Nanobody design against large ribosomal subunit protein uL30

The nanobody covers a patch of large ribosomal subunit protein uL30 made of several strands, neighbouring loops and one face of a helix, where hydrophobic and charged side chains mingle. Every structure and outcome here is a model's prediction, with no experimental check.

Target sequence: MSAKKSASKATVTVQQIGSPLRREPSQRQTLIGLGLNKMRRTKTLEDTPAVRGMINKVAHLVRVVDEA

Starting nanobody: QVQLVQSGGGLVQAGGSLRLSCAASVRISSLFNMGWYRQAPGKQRELVADILKDGTTFYADSGKGRFTISRDNAKNTVYLQMNRLKPEDTAVYYCHAVQIGESISRAWGQGTQVTVSS

In silico complex, binder last:
């Protein structure tokens, strides 16, 4: 009997909870790269090393949320 | 994987207070964020409060001003202090933690019932 279907891509959902104002411009660009441009905005992303790197760069501005 | 063990909760009169606790099986200073969700019968699970690795807190509007999240790294425990409880706060409360390593993983506590009677 064949195994289950091909692997699904793992995802992560993040929410912006901090403002990039008065911070290094690269932090704002990292939030934009994550698809976050407004307080409380959420975005679901593929769980890749690049995405994890961006999340860690702005760890003080975002939280990982339970996806509804 | 991370294990979360909750304590606290129970039945309380409206206007009363409760403190929920959540102990982690790993150092909580290593977690990306940790916090509390709740789910009332017939409703979707919703955020209550979250605390980030650097100590930054975030509160959902429903409990803002009444609920306080805090942590004690030495005890490996996160707390939710709930004051001025209302019947609308009746729900099962879940502790939640996120770890970021080679992948992103989540853990949930077993849930604790909070019942607020009028």
């Amino acid at each position: 009997m064949s195994a289950k279907k091909s692997a699904s891509k793992a995802t992560v959902t993040v929410q912006q909870i901090g403002s990039p104002l008065r911070r290094e411009p690269s932090q704002r660009q990292t939030l934009i790269g994550l698809g976050l441009n407004k307080m409380r905005r959420t975005k679901t992303l593929e769980d890749t090393p690049a995405v994890r790197g961006m999340i860690n760069k702005v760890a003080h501005l975002v939280r990982v949320v339970d996806e509804a | 994987q991370v294990q979360l063990v909750q304590s606290g909760g129970g039945l309380v009169q409206a206007g009363g207070s409760l403190r929920l606790s959540c102990a982690a099986s790993v150092r909580i200073s290593s977690l990306f964020n940790m916090g509390w969700y709740r789910q009332a019968p017939g409703k979707q699970r919703e955020l209550v409060a979250d605390i980030l690795k650097d100590g930054t807190t975030f509160y959902a509007d429903s409990g803002k001003g009444r609920f306080t999240i805090s942590r004690d790294n030495a005890k490996n425990t996160v707390y939710l202090q709930m004051n001025r409880l209302k019947p609308e706060d009746t729900a099962v409360y879940y502790c939640h933690a996120v770890q970021i390593g080679e992948s992103i993983s989540r853990a949930w506590g077993q849930g604790t019932q909070v019942t607020v009677s009028s």

Numbering runs sequentially along each chain, without an antibody scheme. Each candidate mutates the parent sequence, the best nanobody up to that point, and is compared with it.

Candidate 1. Ser103 in CDR3 only grazes the target's Asp47 and Arg52. What does S103R do? Result: Predicted affinity is about the same, and the parent sequence stays. Arginine could pair with aspartate, but here it remains just as peripheral as serine.

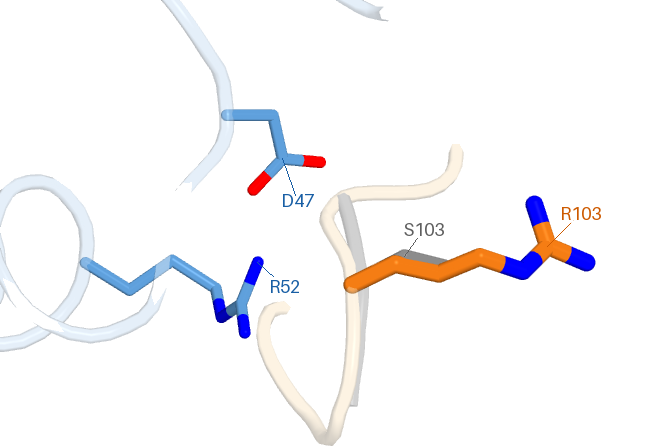
S103R beside Asp47 and Arg52, with the old side chain gray, the new one orange and target residues blue. Here and below, any dashes link polar atoms that lie close in one sampled model; the description keeps to bonds found in a majority of the models.

Candidate 2. Phe58 in CDR2 rests against the target's Ile17 and Arg40, while Arg106 in CDR3 skims target Thr13 and Val64 through Asp66. How does F58Y + R106S fare? Result: Computed binding goes up, and both mutations are kept. Tyr58 retains the Ile17 contact, while Ser106 and the binder's His96 gain hydrogen bonds to Asp66. These bonds may help, but neither mutation can be credited alone.

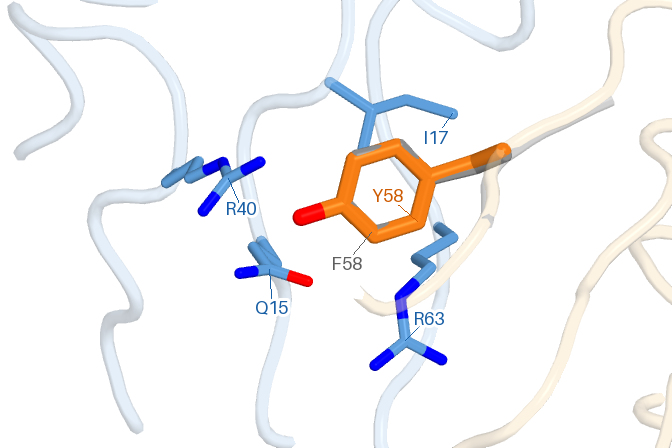
F58Y with target Gln15, Ile17, Arg40 and Arg63.

Candidate 3. His96 in CDR3 now touches and hydrogen-bonds to the target's Asp66. What follows from H96R? Result: It is predicted to strengthen binding and joins the parent sequence. Arg96 hydrogen-bonds to the target backbone at Val64 and Val65 and forms a salt bridge with Glu67. Its reach and charge apparently outweigh lost bonds to Asp66 and the nearby positive charge of target Arg63.

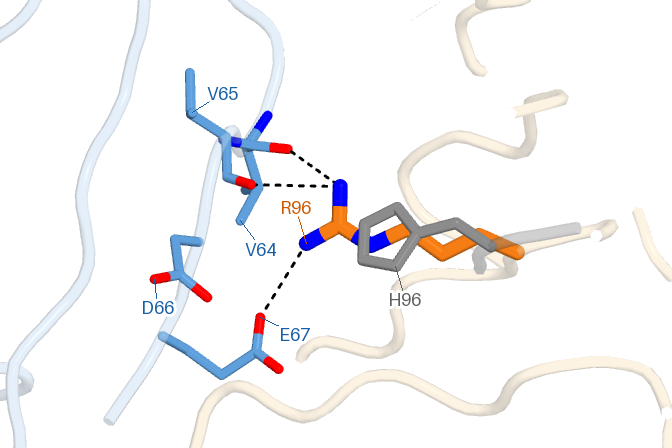
H96R with target Val64, Val65, Asp66 and Glu67.

Candidate 4. Ser103 still lies at the fringe of the target's Asp47 and Arg52. How does S103R perform with Arg96 present? Result: It ranks about level and is not kept. Arginine again makes only glancing contact.

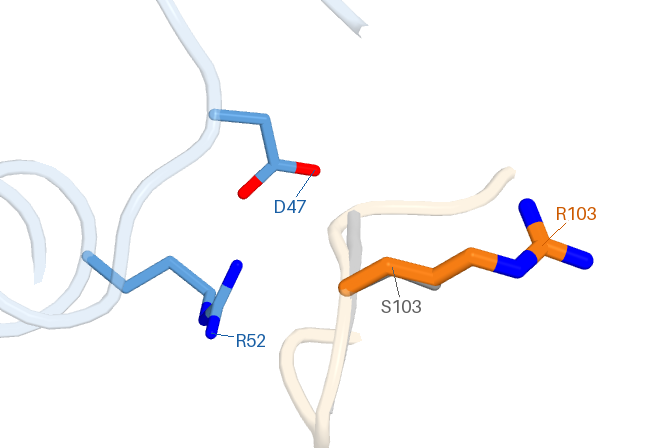
S103R near target Asp47 and Arg52.

Candidate 5. What if S103G removes that serine's side chain, with its faint contact to target Asp47 and Arg52? Result: Computed binding hardly moves, so serine stays. Glycine is equally marginal, suggesting that this side chain contributes little.

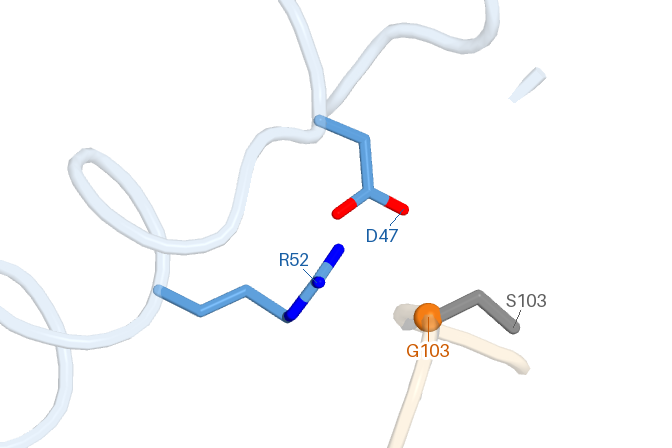
S103G near target Asp47 and Arg52.

Candidate 6. Phe32 in CDR1 nestles against the target's Ile55, Ala59, Val62 and Val64, and Ser106 now hydrogen-bonds to target Glu67. What comes of F32Y + S106G? Result: Predicted affinity is far lower, and both are discarded. Tyr32 adds hydrogen bonds to the backbone of Ile55 and Val62, but Gly106 loses its hold on the target and the binder's Ile104 leaves Val64. A hydroxyl may suit this greasy patch poorly, or glycine may loosen CDR3; the pair cannot separate these explanations.

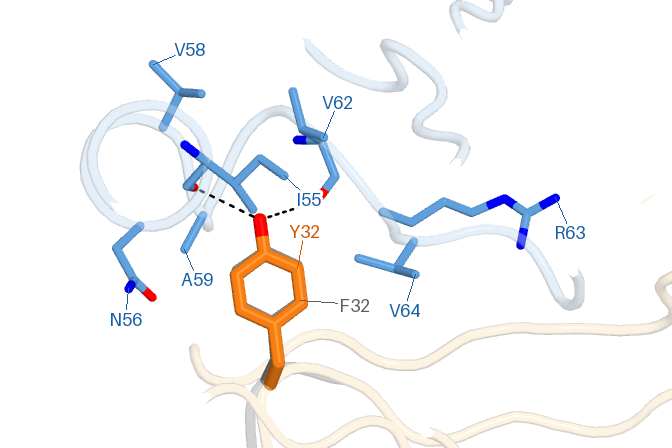
F32Y with target Ile55, Ala59, Val62 and Val64.

Candidate 7. Tyr58 lies against the target's Ile17 and Arg63 and hydrogen-bonds to its Arg40. What is the effect of Y58I? Result: The candidate ranks lower and is dropped. Ile58 reaches only Ile17, and the binder's Asp61 loses its salt bridge with Arg40. A branched side chain probably cannot span this surface as a flat ring does.

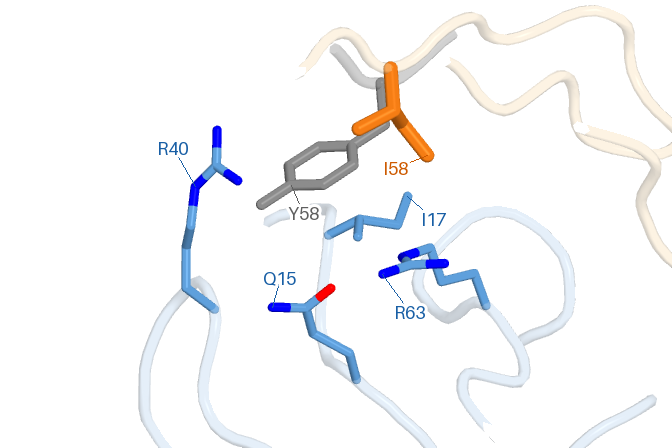
Y58I with target Ile17, Arg40 and Arg63.

Candidate 8. Glu102 in CDR3 hydrogen-bonds through its backbone to the target's Arg52. Does E102Q make a difference? Result: Predicted affinity is essentially unchanged, and glutamate stays. Gln102 makes the same backbone bond, so the negative charge seems dispensable.

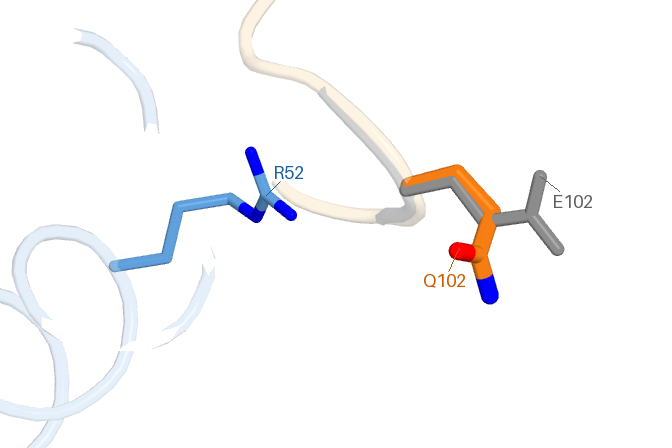
E102Q beside target Arg52.

Candidate 9. Asp50 in CDR2 forms a salt bridge with the target's Arg63, and Val98 in CDR3 touches target Val64. Where does D50H + V98L land? Result: Computed binding goes down sharply, and neither is kept. Leu98 still meets Val64, but His50 scarcely reaches Arg63. The binder also loses hydrogen bonds from Tyr37 to Arg63 and from Asn33 to Val64. Losing the salt bridge is a plausible cause, though leucine may contribute.

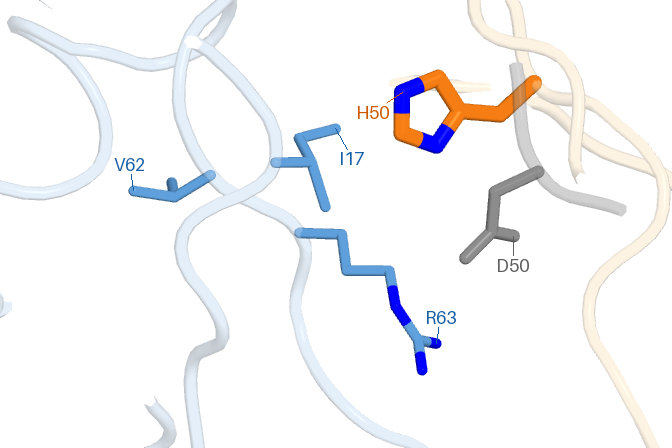
D50H with target Ile17, Val62 and Arg63.

Candidate 10. Tyr58 offers its hydroxyl to the target's Arg40 and its ring to Ile17 and Arg63. How does the reversal Y58F compare? Result: The two rank about equally, and tyrosine remains. Phe58 contacts the same residues without the hydrogen bond, so the ring appears to matter more than the hydroxyl.

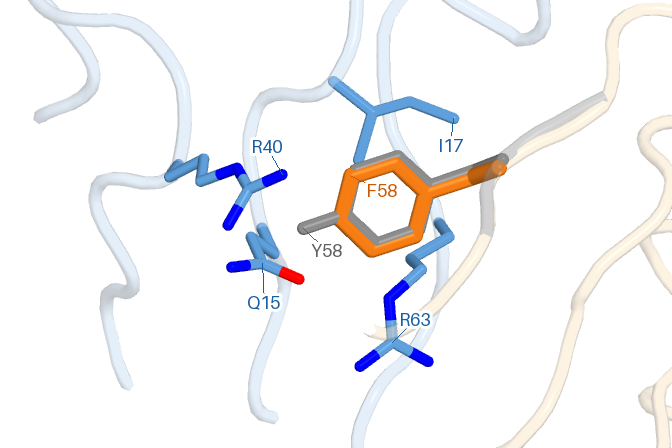
Y58F with target Ile17, Arg40 and Arg63.

Candidate 11. With Tyr58 spanning target Ile17, Arg40 and Arg63, and the Glu102 backbone bonded to target Arg52, what does Y58S + E102Q do? Result: By the model, this candidate is much less likely to bind, and it is set aside. Gln102 keeps its bond, but Ser58 merely brushes Arg63. Since E102Q alone was neutral, the missing ring is the likely cause.

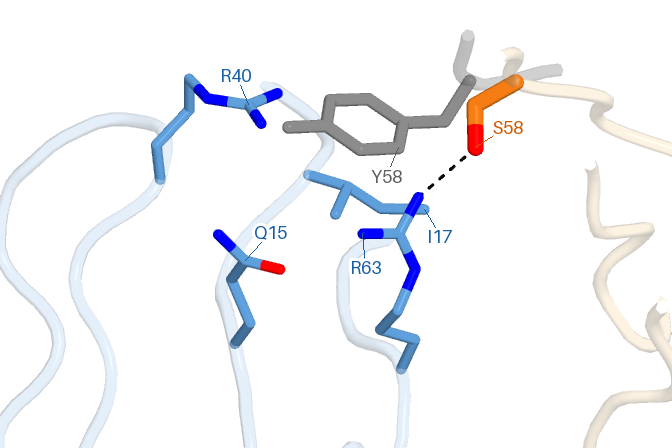
Y58S with target Ile17, Arg40 and Arg63.

Candidate 12. Leu52 in CDR2 contacts the target's Ile17, His60, Val62 and Arg63, while Val98 meets its Val64. What happens with L52I + V98I? Result: Computed binding holds roughly steady, and the parent sequence stands. The isoleucines preserve these contacts except Val62, as might be expected of similar hydrophobic side chains. Gains and losses elsewhere may cancel.

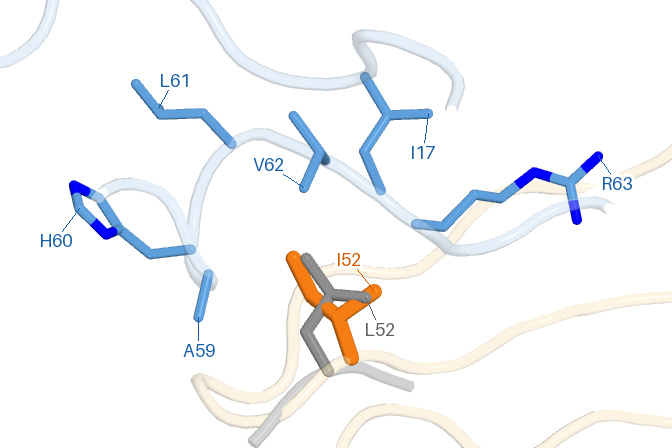
L52I with target Ile17, His60, Val62 and Arg63.

Candidate 13. Asp54 in CDR2 leans on the target's His60, and Ser103 sits just within reach of target Asp47 and Arg52. How does D54Y + S103A rank? Result: It ranks about the same and is not carried forward. Tyr54 extends to target Ala59 and Ala103 stays peripheral, while the binder's Tyr58 slips off Arg63. The added contact brings no evident net gain.

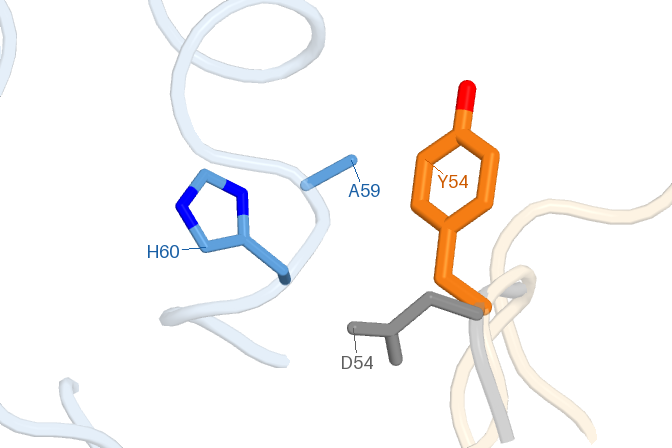
D54Y with target Ala59 and His60.

Candidate 14. Asn33 in CDR1 hydrogen-bonds to the backbone of the target's Val64, while Ser103 hardly engages target Asp47 and Arg52. What about N33Q + S103R? Result: Predicted affinity is higher, and both enter the parent sequence. Gln33 keeps the bond and also lies against Arg63 and Val64, whereas Arg103 remains marginal. Because S103R alone was neutral, glutamine's extra length probably explains the gain.

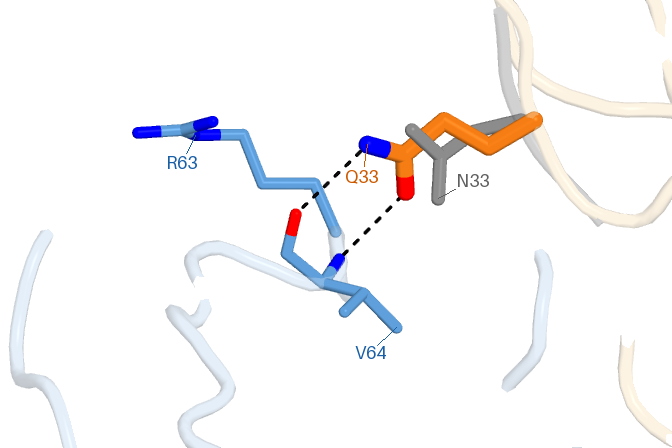
N33Q with target Arg63 and Val64.

Candidate 15. Ile104 in CDR3 sits among the target's Val12, Asp47, Arg52 and Val64, its backbone bonded to Asp47. What does I104R bring? Result: It is predicted to weaken binding, so isoleucine stays. Arg104 gains a salt bridge with target Glu67 and a hydrogen bond to the Thr11 backbone, but gives up packing against Asp47, Arg52 and Val64. A snug hydrophobic fit seems worth more here.

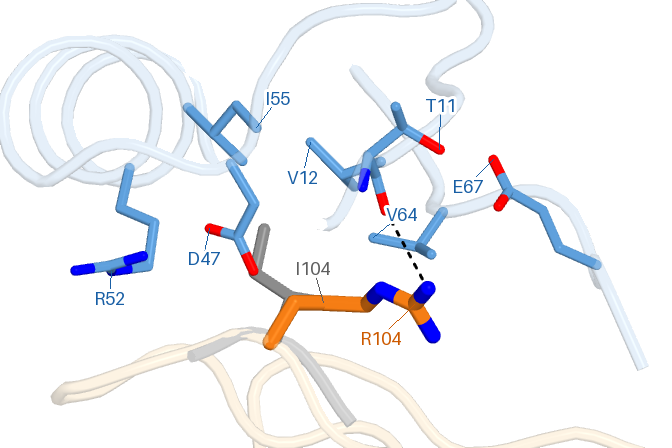
I104R with target Thr11, Val12, Asp47, Arg52, Val64 and Glu67.

Candidate 16. Arg96 bonds to the target's Val64 and Val65 backbone and pairs with Glu67, close to the positive Arg63. How does R96S fare? Result: Predicted affinity is far lower, and arginine is retained. Ser96 makes no lasting contact, and the binder's Ile104 leaves Val64. Serine is presumably too short to reach the strand.

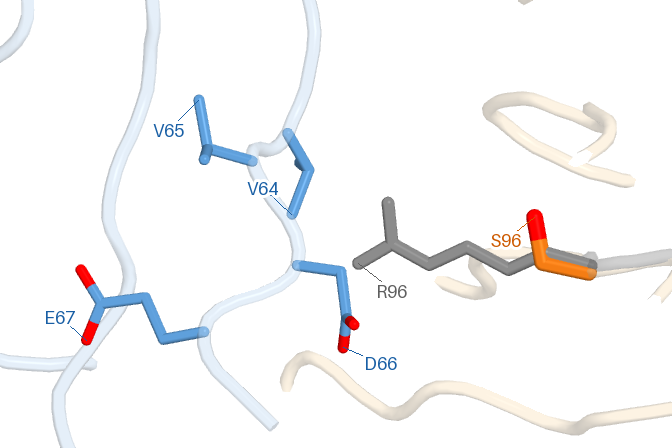
R96S with target Val64, Val65, Asp66 and Glu67.

Candidate 17. Ser106 hydrogen-bonds to the target's Glu67 through both side chain and backbone. What does restoring arginine with S106R do? Result: Computed binding is little changed, so serine stays. Arg106 forms a salt bridge with target Asp66 and bonds to the backbone of Thr11 and Ala68. Losses elsewhere, including the contact between binder Ile104 and Val64, may offset these gains.

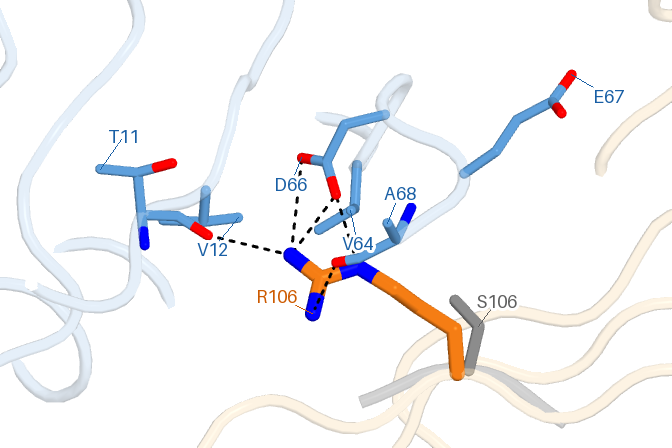
S106R with target Thr11, Asp66, Glu67 and Ala68.

The best design is candidate 14, which carries N33Q + F58Y + H96R + S103R + R106S. It ranks far higher than the starting nanobody, and its interface is predicted with confidence.

Final nanobody: QVQLVQSGGGLVQAGGSLRLSCAASVRISSLFQMGWYRQAPGKQRELVADILKDGTTYYADSGKGRFTISRDNAKNTVYLQMNRLKPEDTAVYYCRAVQIGERISSAWGQGTQVTVSS

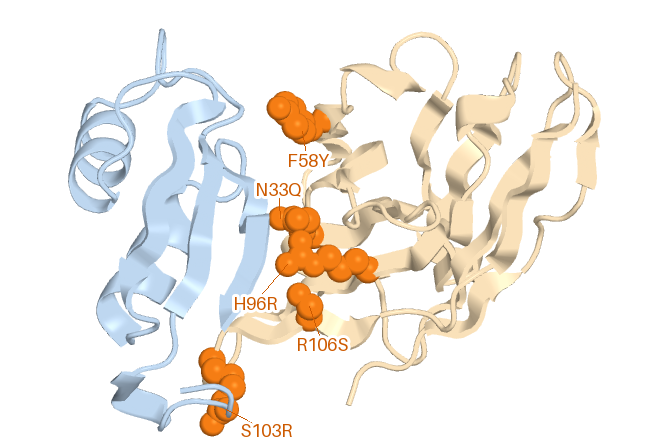
The final complex, with the target pale blue, the binder pale orange and side chains that differ from the start as orange spheres.

The predictions favor a binder that grips the target strand from Arg63 to Glu67. On the binder, that means arginine at 96 for the strand's backbone and Glu67, glutamine at 33 against Arg63 and Val64, and probably aspartate at 50 opposite Arg63. They also favor an aromatic ring at 58 over target Ile17 and hydrophobic isoleucine at 104 between target Val12 and Val64. Phe32 and medium-sized hydrophobic residues at 52 and 98 complete the packing. Position 102 binds through its backbone, 103 tolerates varied side chains, and 106 accepts serine or arginine.

The model disfavors serine at 96, isoleucine or serine at 58, arginine at 104, and the pairs F32Y + S106G and D50H + V98L. New hydrogen bonds or salt bridges do not by themselves raise predicted affinity, especially when existing packing is lost.